# Nanobody edits at the core-binding domain of XerC

Target, the core-binding domain of the tyrosine recombinase XerC from Methylobacterium nodulans: PDLREAAAAWLAVLKTERRFSENTVEAYGRDLRQFLAHLARSGAAPDIPALVALKPRDLRAFMAARRAEGVSGRSLMRALAALRSFARHLD

Starting binder, a 122-residue nanobody: QVQLVESGGALVQPGGSLRLSCAASGFISRNYIMRWYRQAPGKEREWVATIRGPDGVIAYEDSVKGRFTISRDDARNTVYLQMNSLKPEDTAVYYCAKDTITSALFGESGSWGQGTQVTVSS

The two are predicted to dock like this:
Amino acid sequence: PDLREAAAAWLAVLKTERRFSENTVEAYGRDLRQFLAHLARSGAAPDIPALVALKPRDLRAFMAARRAEGVSGRSLMRALAALRSFARHLD
Amino acid sequence: QVQLVESGGALVQPGGSLRLSCAASGFISRNYIMRWYRQAPGKEREWVATIRGPDGVIAYEDSVKGRFTISRDDARNTVYLQMNSLKPEDTAVYYCAKDTITSALFGESGSWGQGTQVTVSS
């Protein structure tokens, strides 16, 4: 499946099977979109092969950029949880 | 659990070809990501190529695109790296790894092989 389909399926699983609150599902969706937007800064929008090729330094660069924008530590921790949840969904 | 053994490394001349093999001693799930890495003397280990089967997700590091091909033979439980048009810069110990997207992104190690030496020298 393409990345959009995978993201939609992931959020649906969080809502229906994991019974996450609507607010949490919305927050996780925003976190993923912000990560994907960060990756797209340097080129084309990412696809699944691009995510498969990512390295820890890519995650650290995202975190640093978000911190520079004034994002709180609490919000960064939620973003990491969201990204880990999505990565596990793809695995 | 899964043990990986790399083989096929050799001394070759520039422009030559080699095929590396990564044999797994256990079941490799359809969703596991298999990767090749390499480490040159005095350098950090770097990613080379990735395959995720059966969906065939394949990616390469820019410097090897068009020269290297990663493939998988499920019947033999083996991943290959075909290396063509070899350059001295390709000299390194090549490692096979079983990863997940989660482990690769968050820096959590997967299973590693022992490595196989590739030397490209005139």
């Amino acid at each position: 499946p393409d990345l959009r389909e995978a993201a939609a399926a992931w959020l649906a699983v969080l809502k229906t099977e994991r019974r996450f609150s609507e607010n949490t599902v919305e927050a996780y969706g925003r976190d993923l979109r912000q990560f994907l937007a960060h990756l797209a800064r340097s080129g084309a929008a990412p696809d699944i092969p691009a995510l498969v090729a990512l390295k820890p330094r890519d995650l650290r660069a995202f975190m640093a950029a978000r911190r520079a924008e004034g994002v709180s530590g609490r919000s960064l921790m939620r973003a990491l949880a969201a990204l880990r949840s999505f990565a596990r969904h793809l695995d | 659990q899964v043990q990986l053994v790399e083989s096929g490394g050799a001394l070759v001349q520039p422009g030559g070809s080699l095929r590396l093999s990564c044999a797994a001693s256990g079941f490799i799930s359809r969703n596991y990501i298999m990767r090749w890495y390499r480490q040159a003397p005095g350098k950090e280990r770097e990613w080379v190529a990735t395959i995720r089967g059966p969906d065939g997700v394949i990616a390469y590091e820019d410097s090897v695109k068009g020269r290297f091909t990663i493939s998988r033979d499920d019947a033999r439980n083996t991943v290959y790296l075909q290396m063509n048009s070899l350059k001295p810069e390709d000299t390194a110990v090549y490692y096979c790894a079983k990863d997940t997207i989660t482990s690769a992104l968050f820096g959590e190690s997967g299973s590693w092989g022992q490595g196989t030496q590739v030397t490209v020298s005139s």

The target site was mostly helical, with a hydrophobic patch (Val52, Leu54, Leu59, Leu83, Ala87, Leu90) bordered by charged residues (Lys55, Arg84, Arg88, Asp91). The binder's third complementarity-determining region (CDR3) supplied most of the starting contacts. Numbering is sequential along each chain and follows no antibody scheme. All structures and binding effects came from computation rather than measurement.

## Step 1: I101L

The I101L variant's predicted affinity for the target decreased. In CDR3, Ile101 had packed against target Val52, Ala87 and Leu90, with its backbone hydrogen-bonded to Asp91. Leucine is similarly hydrophobic but branches differently. The variant could not be placed reliably, so its contacts offered no explanation, and the starting design was kept.

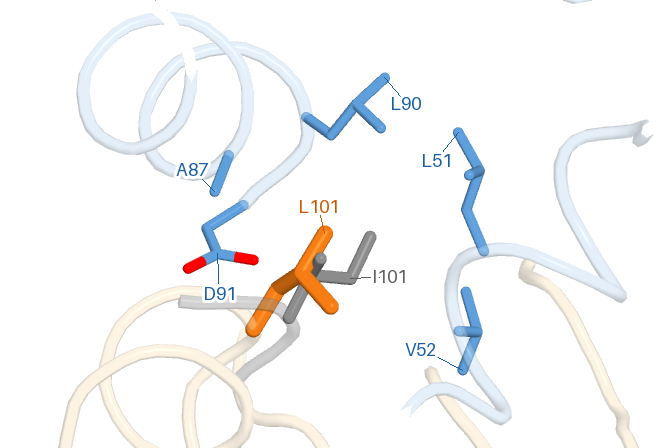
I101L, with the old side chain in gray, the new one in orange, and target Leu51, Val52, Ala87, Leu90 and Asp91 in blue. Each close-up shows one of several predicted models, with close polar atoms joined by dashes; the description keeps to bonds found in a majority of the models.

## Step 2: V57I

The model indicated that V57I left the interface about as strong as before. In CDR2, Val57 had rested against target Pro49 and Val52. The longer isoleucine also reached Ile48, without evident benefit, and was not kept.

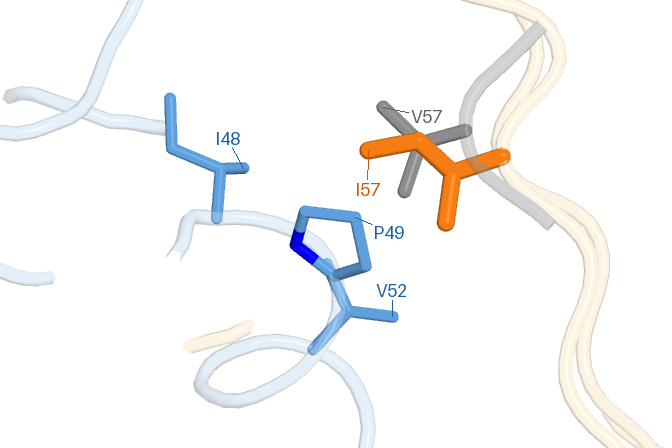
V57I beside target Ile48, Pro49 and Val52.

## Step 3: R52W+P54R+V57I

In the prediction, R52W+P54R+V57I rendered the binder stickier toward the target. Binder Arg52 had hydrogen-bonded to the backbone of target Leu90, whereas tryptophan lay against Ile48 and Val52. Binder Arg54 grazed target Ile48, where proline had made no steady contact, and binder Ile57 still touched target Pro49 and Val52. Covering hydrophobic surface with an aromatic ring plausibly helped, although that edit was not isolated. This CDR2 variant became the best design so far.

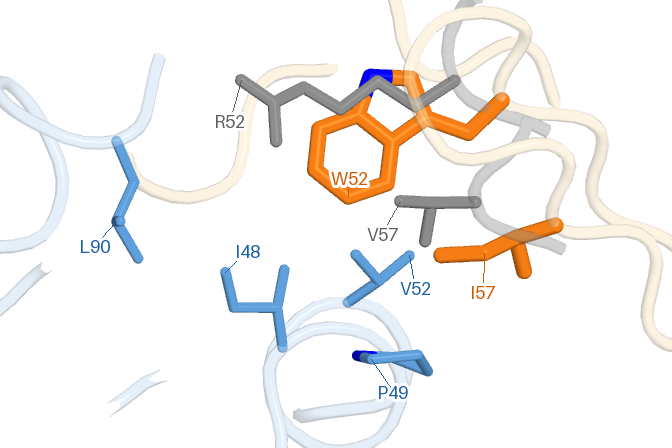
V57I and R52W beside target Ile48, Pro49, Val52 and Leu90.

## Step 4: R35D+F106V+G107L

The R35D+F106V+G107L variant's predicted affinity fell sharply. In CDR1, Arg35 had hydrogen-bonded to the backbone of target Val52. In CDR3, Phe106 had packed against target Leu59, Leu83 and Arg84, and Gly107 had skimmed Pro56. No dependable binding mode remained. The charge reversal, the lost ring or the bulk replacing glycine could each have contributed, and the edits were dropped.

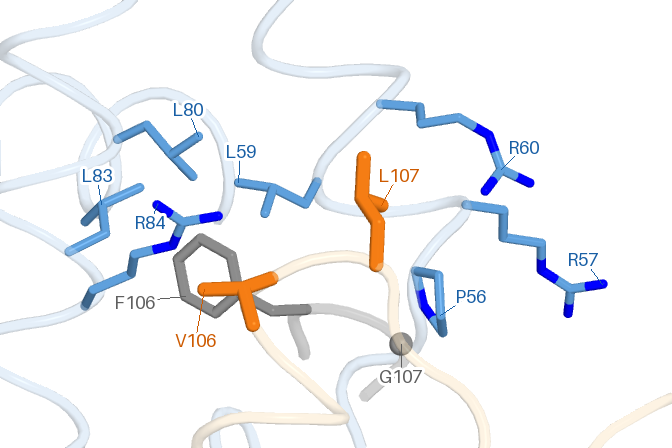
F106V and G107L near target Pro56, Leu59, Leu80, Leu83 and Arg84.

## Step 5: I33W+T100K+E108Y

According to the model, I33W+T100K+E108Y greatly weakened the interface. Binder Ile33 had contacted target Val52, while binder Thr100 had hydrogen-bonded to target Asp91 and binder Glu108 had formed a salt bridge with target Arg84. The variant's position was unresolved, leaving crowding by larger side chains and loss of the charge pair as possible causes. It was discarded.

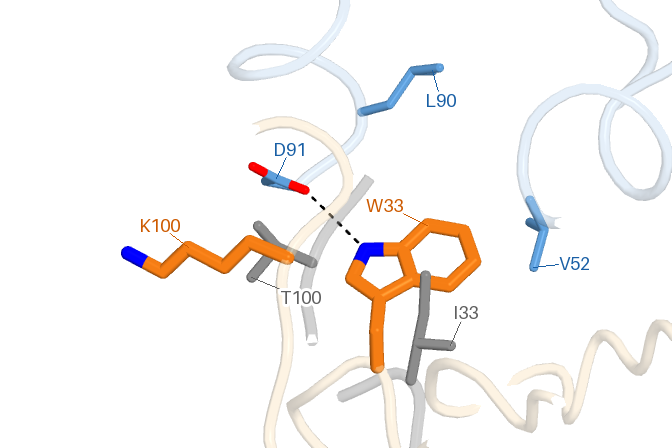
I33W and T100K near target Val52, Leu90 and Asp91.

## Step 6: W52V+T102L+E108I

As computed, W52V+T102L+E108I made the binder far less sticky. The edits removed the ring covering target Ile48 and Val52, the threonine hydrogen-bonded to target Arg88 and Asp91, and the charge paired with target Arg84. Aliphatic side chains cannot supply such polar interactions, but without a convincing complex the cause stayed uncertain. None of the edits was kept.

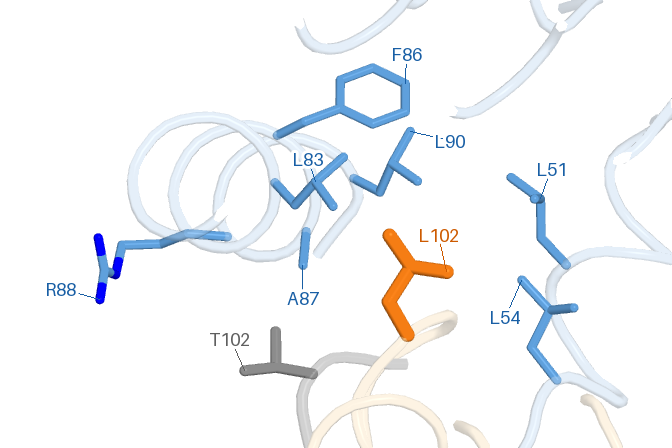
T102L near target Leu83, Phe86, Ala87, Arg88 and Leu90.

## Step 7: I33L+T102A+L105I

The I33L+T102A+L105I variant's predicted affinity increased. Binder Leu33 and Ile105 preserved contacts with target Val52 and Leu54, respectively. Binder Ala102 gave up threonine's hydrogen bonds and only brushed target Ala87, Arg88 and Asp91.

Elsewhere, framework Glu61 gained a salt bridge with target Lys55, framework Trp47 reached target Ala53, and binder Ile101 settled against target Asp91. Binder Thr100 lost its hold on Asp91, and binder Trp52 left target Val52. These shifts suggested a favorable reseating, attributable to no single edit. The variant became the best design so far.

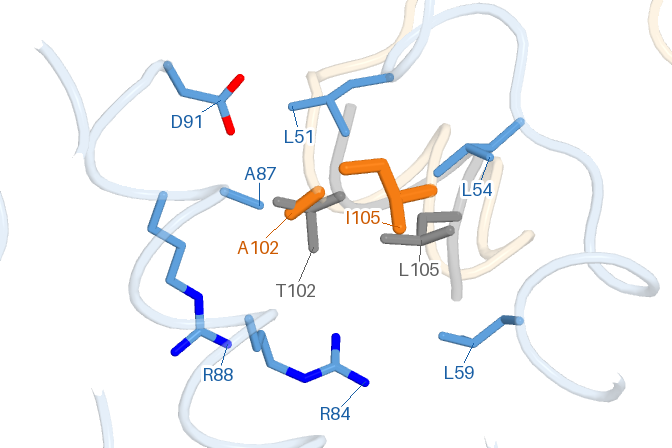
L105I and T102A near target Leu54, Leu59, Ala87, Arg88 and Asp91.

## Step 8: A104L

The model indicated that A104L weakened the interface. In CDR3, Ala104 had lightly touched target Leu54. Leucine packed against target Val52 instead, and binder Thr50 also gained contact there. The added contacts did not explain the decline, and alanine was retained.

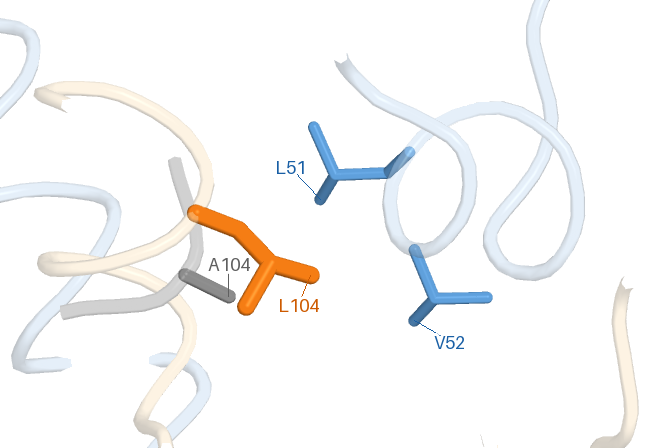
A104L beside target Leu51 and Val52.

## Step 9: I57F+I101W+F106V

I57F+I101W+F106V was predicted to make the binder much less sticky. Binder Ile57 had touched target Pro49, and binder Ile101 had sat among target Val52, Ala87, Leu90 and Asp91. Binder Phe106 had covered target Leu59, Leu80, Leu83 and Arg84. Enlarging two side chains while shrinking the third may have spoiled the fit. No reliable arrangement emerged, and the edits were dropped.

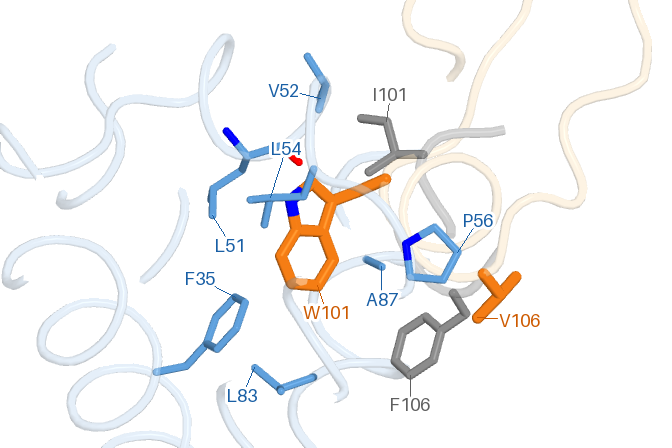
I101W and F106V near target Leu51, Val52, Leu54, Leu83 and Ala87.

## Step 10: R35Y+R54N+F106V

The R35Y+R54N+F106V variant's computed affinity dropped steeply. In the best design so far, binder Arg35 and Arg54 hydrogen-bonded to the target backbone at Val52 and Leu90, respectively. Their replacements lacked arginine's flexible reach, and valine offered less hydrophobic surface than binder Phe106. Any of these losses might have mattered. The variant had no well-defined placement and was set aside.

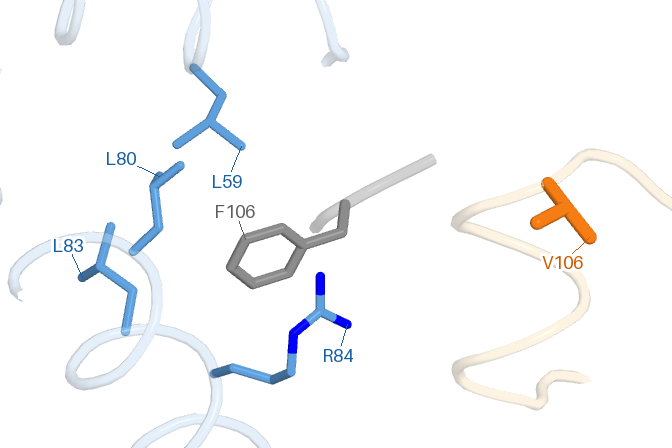
F106V, with the variant laid onto the earlier design's pose, beside target Leu59, Leu80, Leu83 and Arg84.

## Step 11: A59F+I101Y+F106L

In the model, A59F+I101Y+F106L severely weakened the interface. Binder Ala59 had made no stable contact, whereas binder Ile101 and Phe106 had covered much of the hydrophobic patch. A bulky, polar tyrosine or a leucine lacking the flat ring may have matched that surface poorly, but the complex was too uncertain to tell. The edits were not kept.

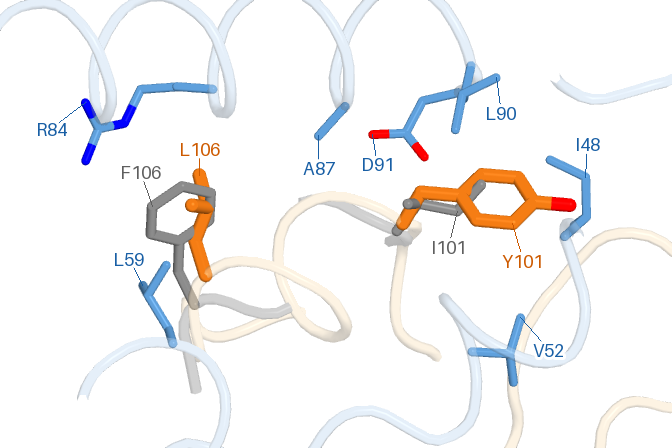
I101Y and F106L near target Val52, Leu59, Arg84, Ala87 and Leu90.

## Step 12: R35K+R54G+A102V

R35K+R54G+A102V left the binder far less sticky in the prediction. Both arginines that bonded to the target backbone were removed, and a branched valine replaced the alanine near target Ala87, Arg88 and Asp91. Lysine keeps arginine's charge but not its hydrogen-bonding geometry, and glycine can loosen a loop. No trustworthy complex was available to distinguish these effects, and the variant was discarded.

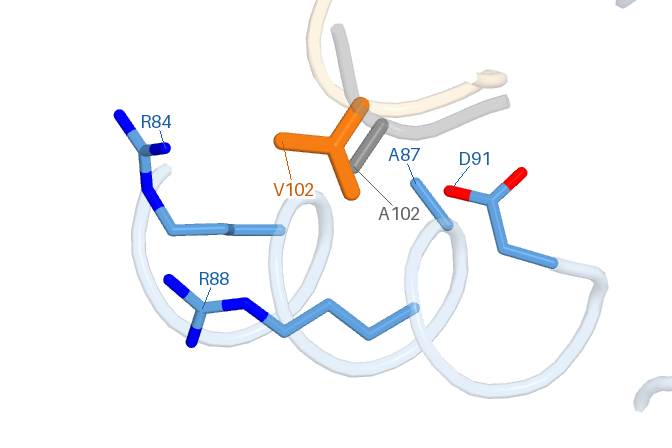
A102V beside target Arg84, Ala87, Arg88 and Asp91.

## Step 13: R35W+T100F+E108Y

The R35W+T100F+E108Y variant's expected affinity decreased greatly. Aromatic rings replaced the arginine bonded to target Val52, the threonine grazing target Asp91 and the glutamate paired with target Arg84. These polar contacts probably suited large rings poorly, although the new geometry could not be established. The edits were dropped.

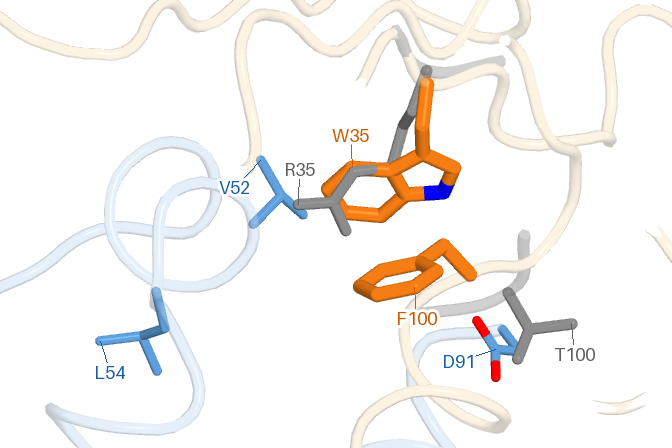
R35W and T100F, with the variant laid onto the earlier design's pose, near target Val52, Leu54 and Asp91.

## Step 14: R54Y

The model indicated that R54Y greatly weakened the interface. Binder Arg54 had donated a hydrogen bond to the backbone of target Leu90, and the tyrosine variant found no settled position. This single edit suggested that arginine's reach and positive charge mattered at the end of the target helix, where backbone carbonyls tend to be exposed. Arginine was retained.

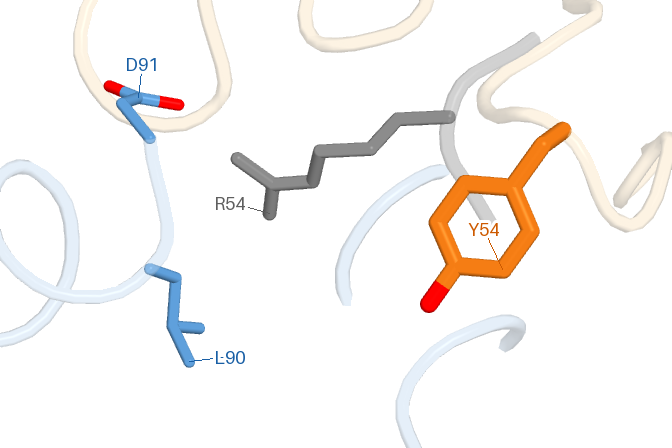
R54Y beside target Leu90 and Asp91.

## Step 15: F106Y

As modelled, F106Y rendered the binder less sticky. Tyrosine kept phenylalanine's packing against target Leu59 and Arg84 and hydrogen-bonded to the backbone of Leu80 and Arg84, but lost packing against Leu80 and Leu83. Binder Trp52, Ile57 and Thr100 gained contacts, while binder Glu61 lost its salt bridge. The new bonds apparently did not repay the cost of placing a hydroxyl among leucines, and phenylalanine was kept.

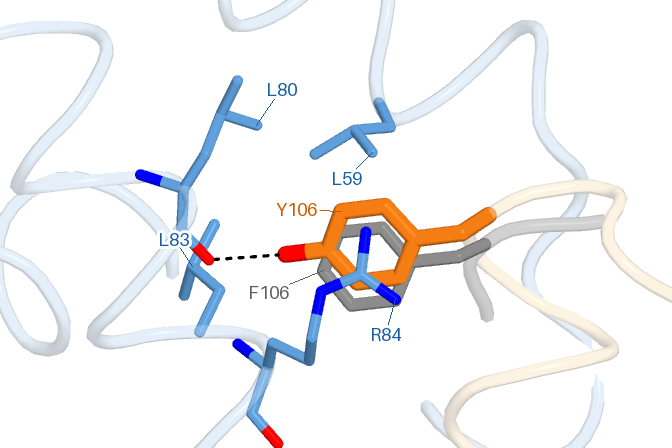
F106Y beside target Leu59, Leu80, Leu83 and Arg84.

## Step 16: I101L

The I101L variant's predicted affinity increased greatly. Leucine kept isoleucine's contacts with target Val52, Ala87 and Leu90 and the backbone hydrogen bond to Asp91, but packed against hydrophobic Leu51 in place of charged Asp91. Binder Thr50 and Trp52 also closed onto target Val52.

The same edit had lowered predicted affinity in step 1, so the intervening edits had probably positioned CDR3 to benefit from leucine's shape. This variant became the best design so far.

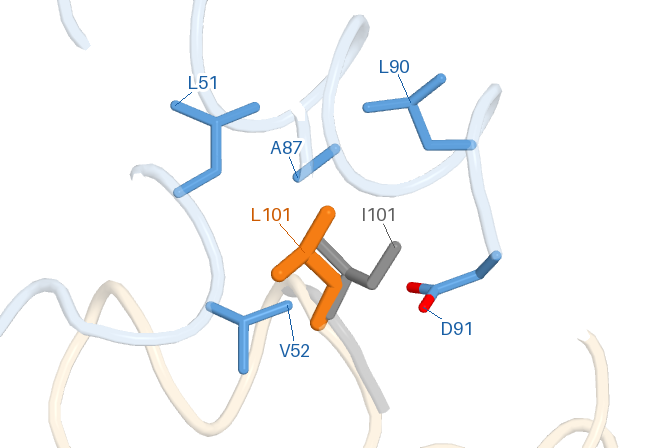
I101L beside target Leu51, Val52, Ala87, Leu90 and Asp91.

## Step 17: L33V+T50R+R54K

According to the model, L33V+T50R+R54K sharply weakened the interface. Binder Leu33 and Thr50 had flanked target Val52, and binder Arg54 had bonded to the backbone of target Leu90 and Asp91. A shorter valine, a bulky charge beside Val52 or lysine's more limited hydrogen bonding could each have been responsible. The variant could not be positioned with confidence and was dropped.

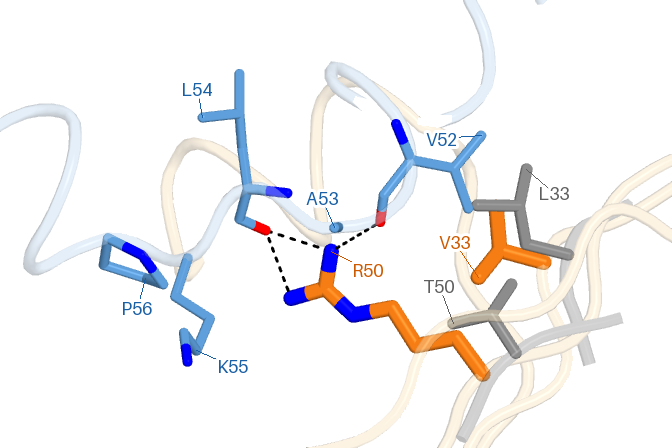
T50R and L33V near target Val52, Ala53, Leu54, Lys55 and Pro56.

## Step 18: W52Y+I57V+L101I

W52Y+I57V+L101I was computed to make the binder far less sticky. All three positions lost contact with target Val52. Binder Tyr52 traded tryptophan's packing for a hydrogen bond to the backbone of target Leu90, while binder Arg54 lost its own bond there. Binder Ile101 no longer reached target Leu51, although binder Ile105 now did. Reversing step 16 probably explained part of the decline, and the edits were not kept.

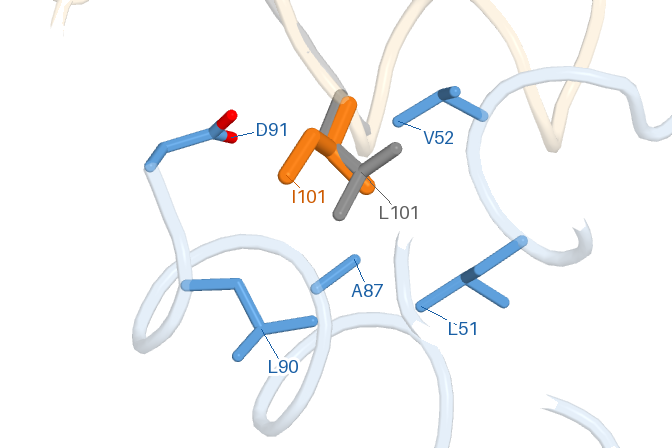
L101I beside target Leu51, Val52, Ala87, Leu90 and Asp91.

## The final design and what the target favored

The overall best design came from step 16 and carried I33L+R52W+P54R+V57I+I101L+T102A+L105I. It had a confidently modelled interface and was predicted to bind far better than the start.

Final sequence: QVQLVESGGALVQPGGSLRLSCAASGFISRNYLMRWYRQAPGKEREWVATIWGRDGIIAYEDSVKGRFTISRDDARNTVYLQMNSLKPEDTAVYYCAKDTLASAIFGESGSWGQGTQVTVSS

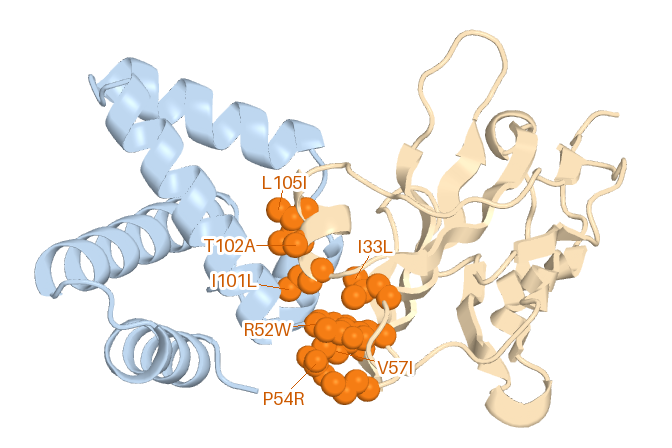
The final complex, with the target in pale blue, the binder in pale orange and the side chains that differ from the start as orange spheres.

The predictions favored close hydrophobic coverage of target Val52 by binder Leu33, Thr50, Trp52, Ile57 and Leu101. In CDR3, they preferred phenylalanine at 106 against target Leu59, Leu80 and Leu83, and leucine at 101 reaching target Leu51, the latter only once the other edits were present. Alanine sufficed at binder position 102 and outperformed leucine at 104.

Around this core, the favored design used Arg35 and Arg54 to hydrogen-bond to the target backbone, and its Glu61 and Glu108 paired with target Lys55 and Arg84. Of these binder residues, only Arg54 was tested alone.

The predictions argued directly against tyrosine at binder positions 54 and 106. With less certainty, because the edits came in groups, they also disfavored aromatic rings at 101, smaller side chains at 106, and replacement of binder Arg35 or Glu108.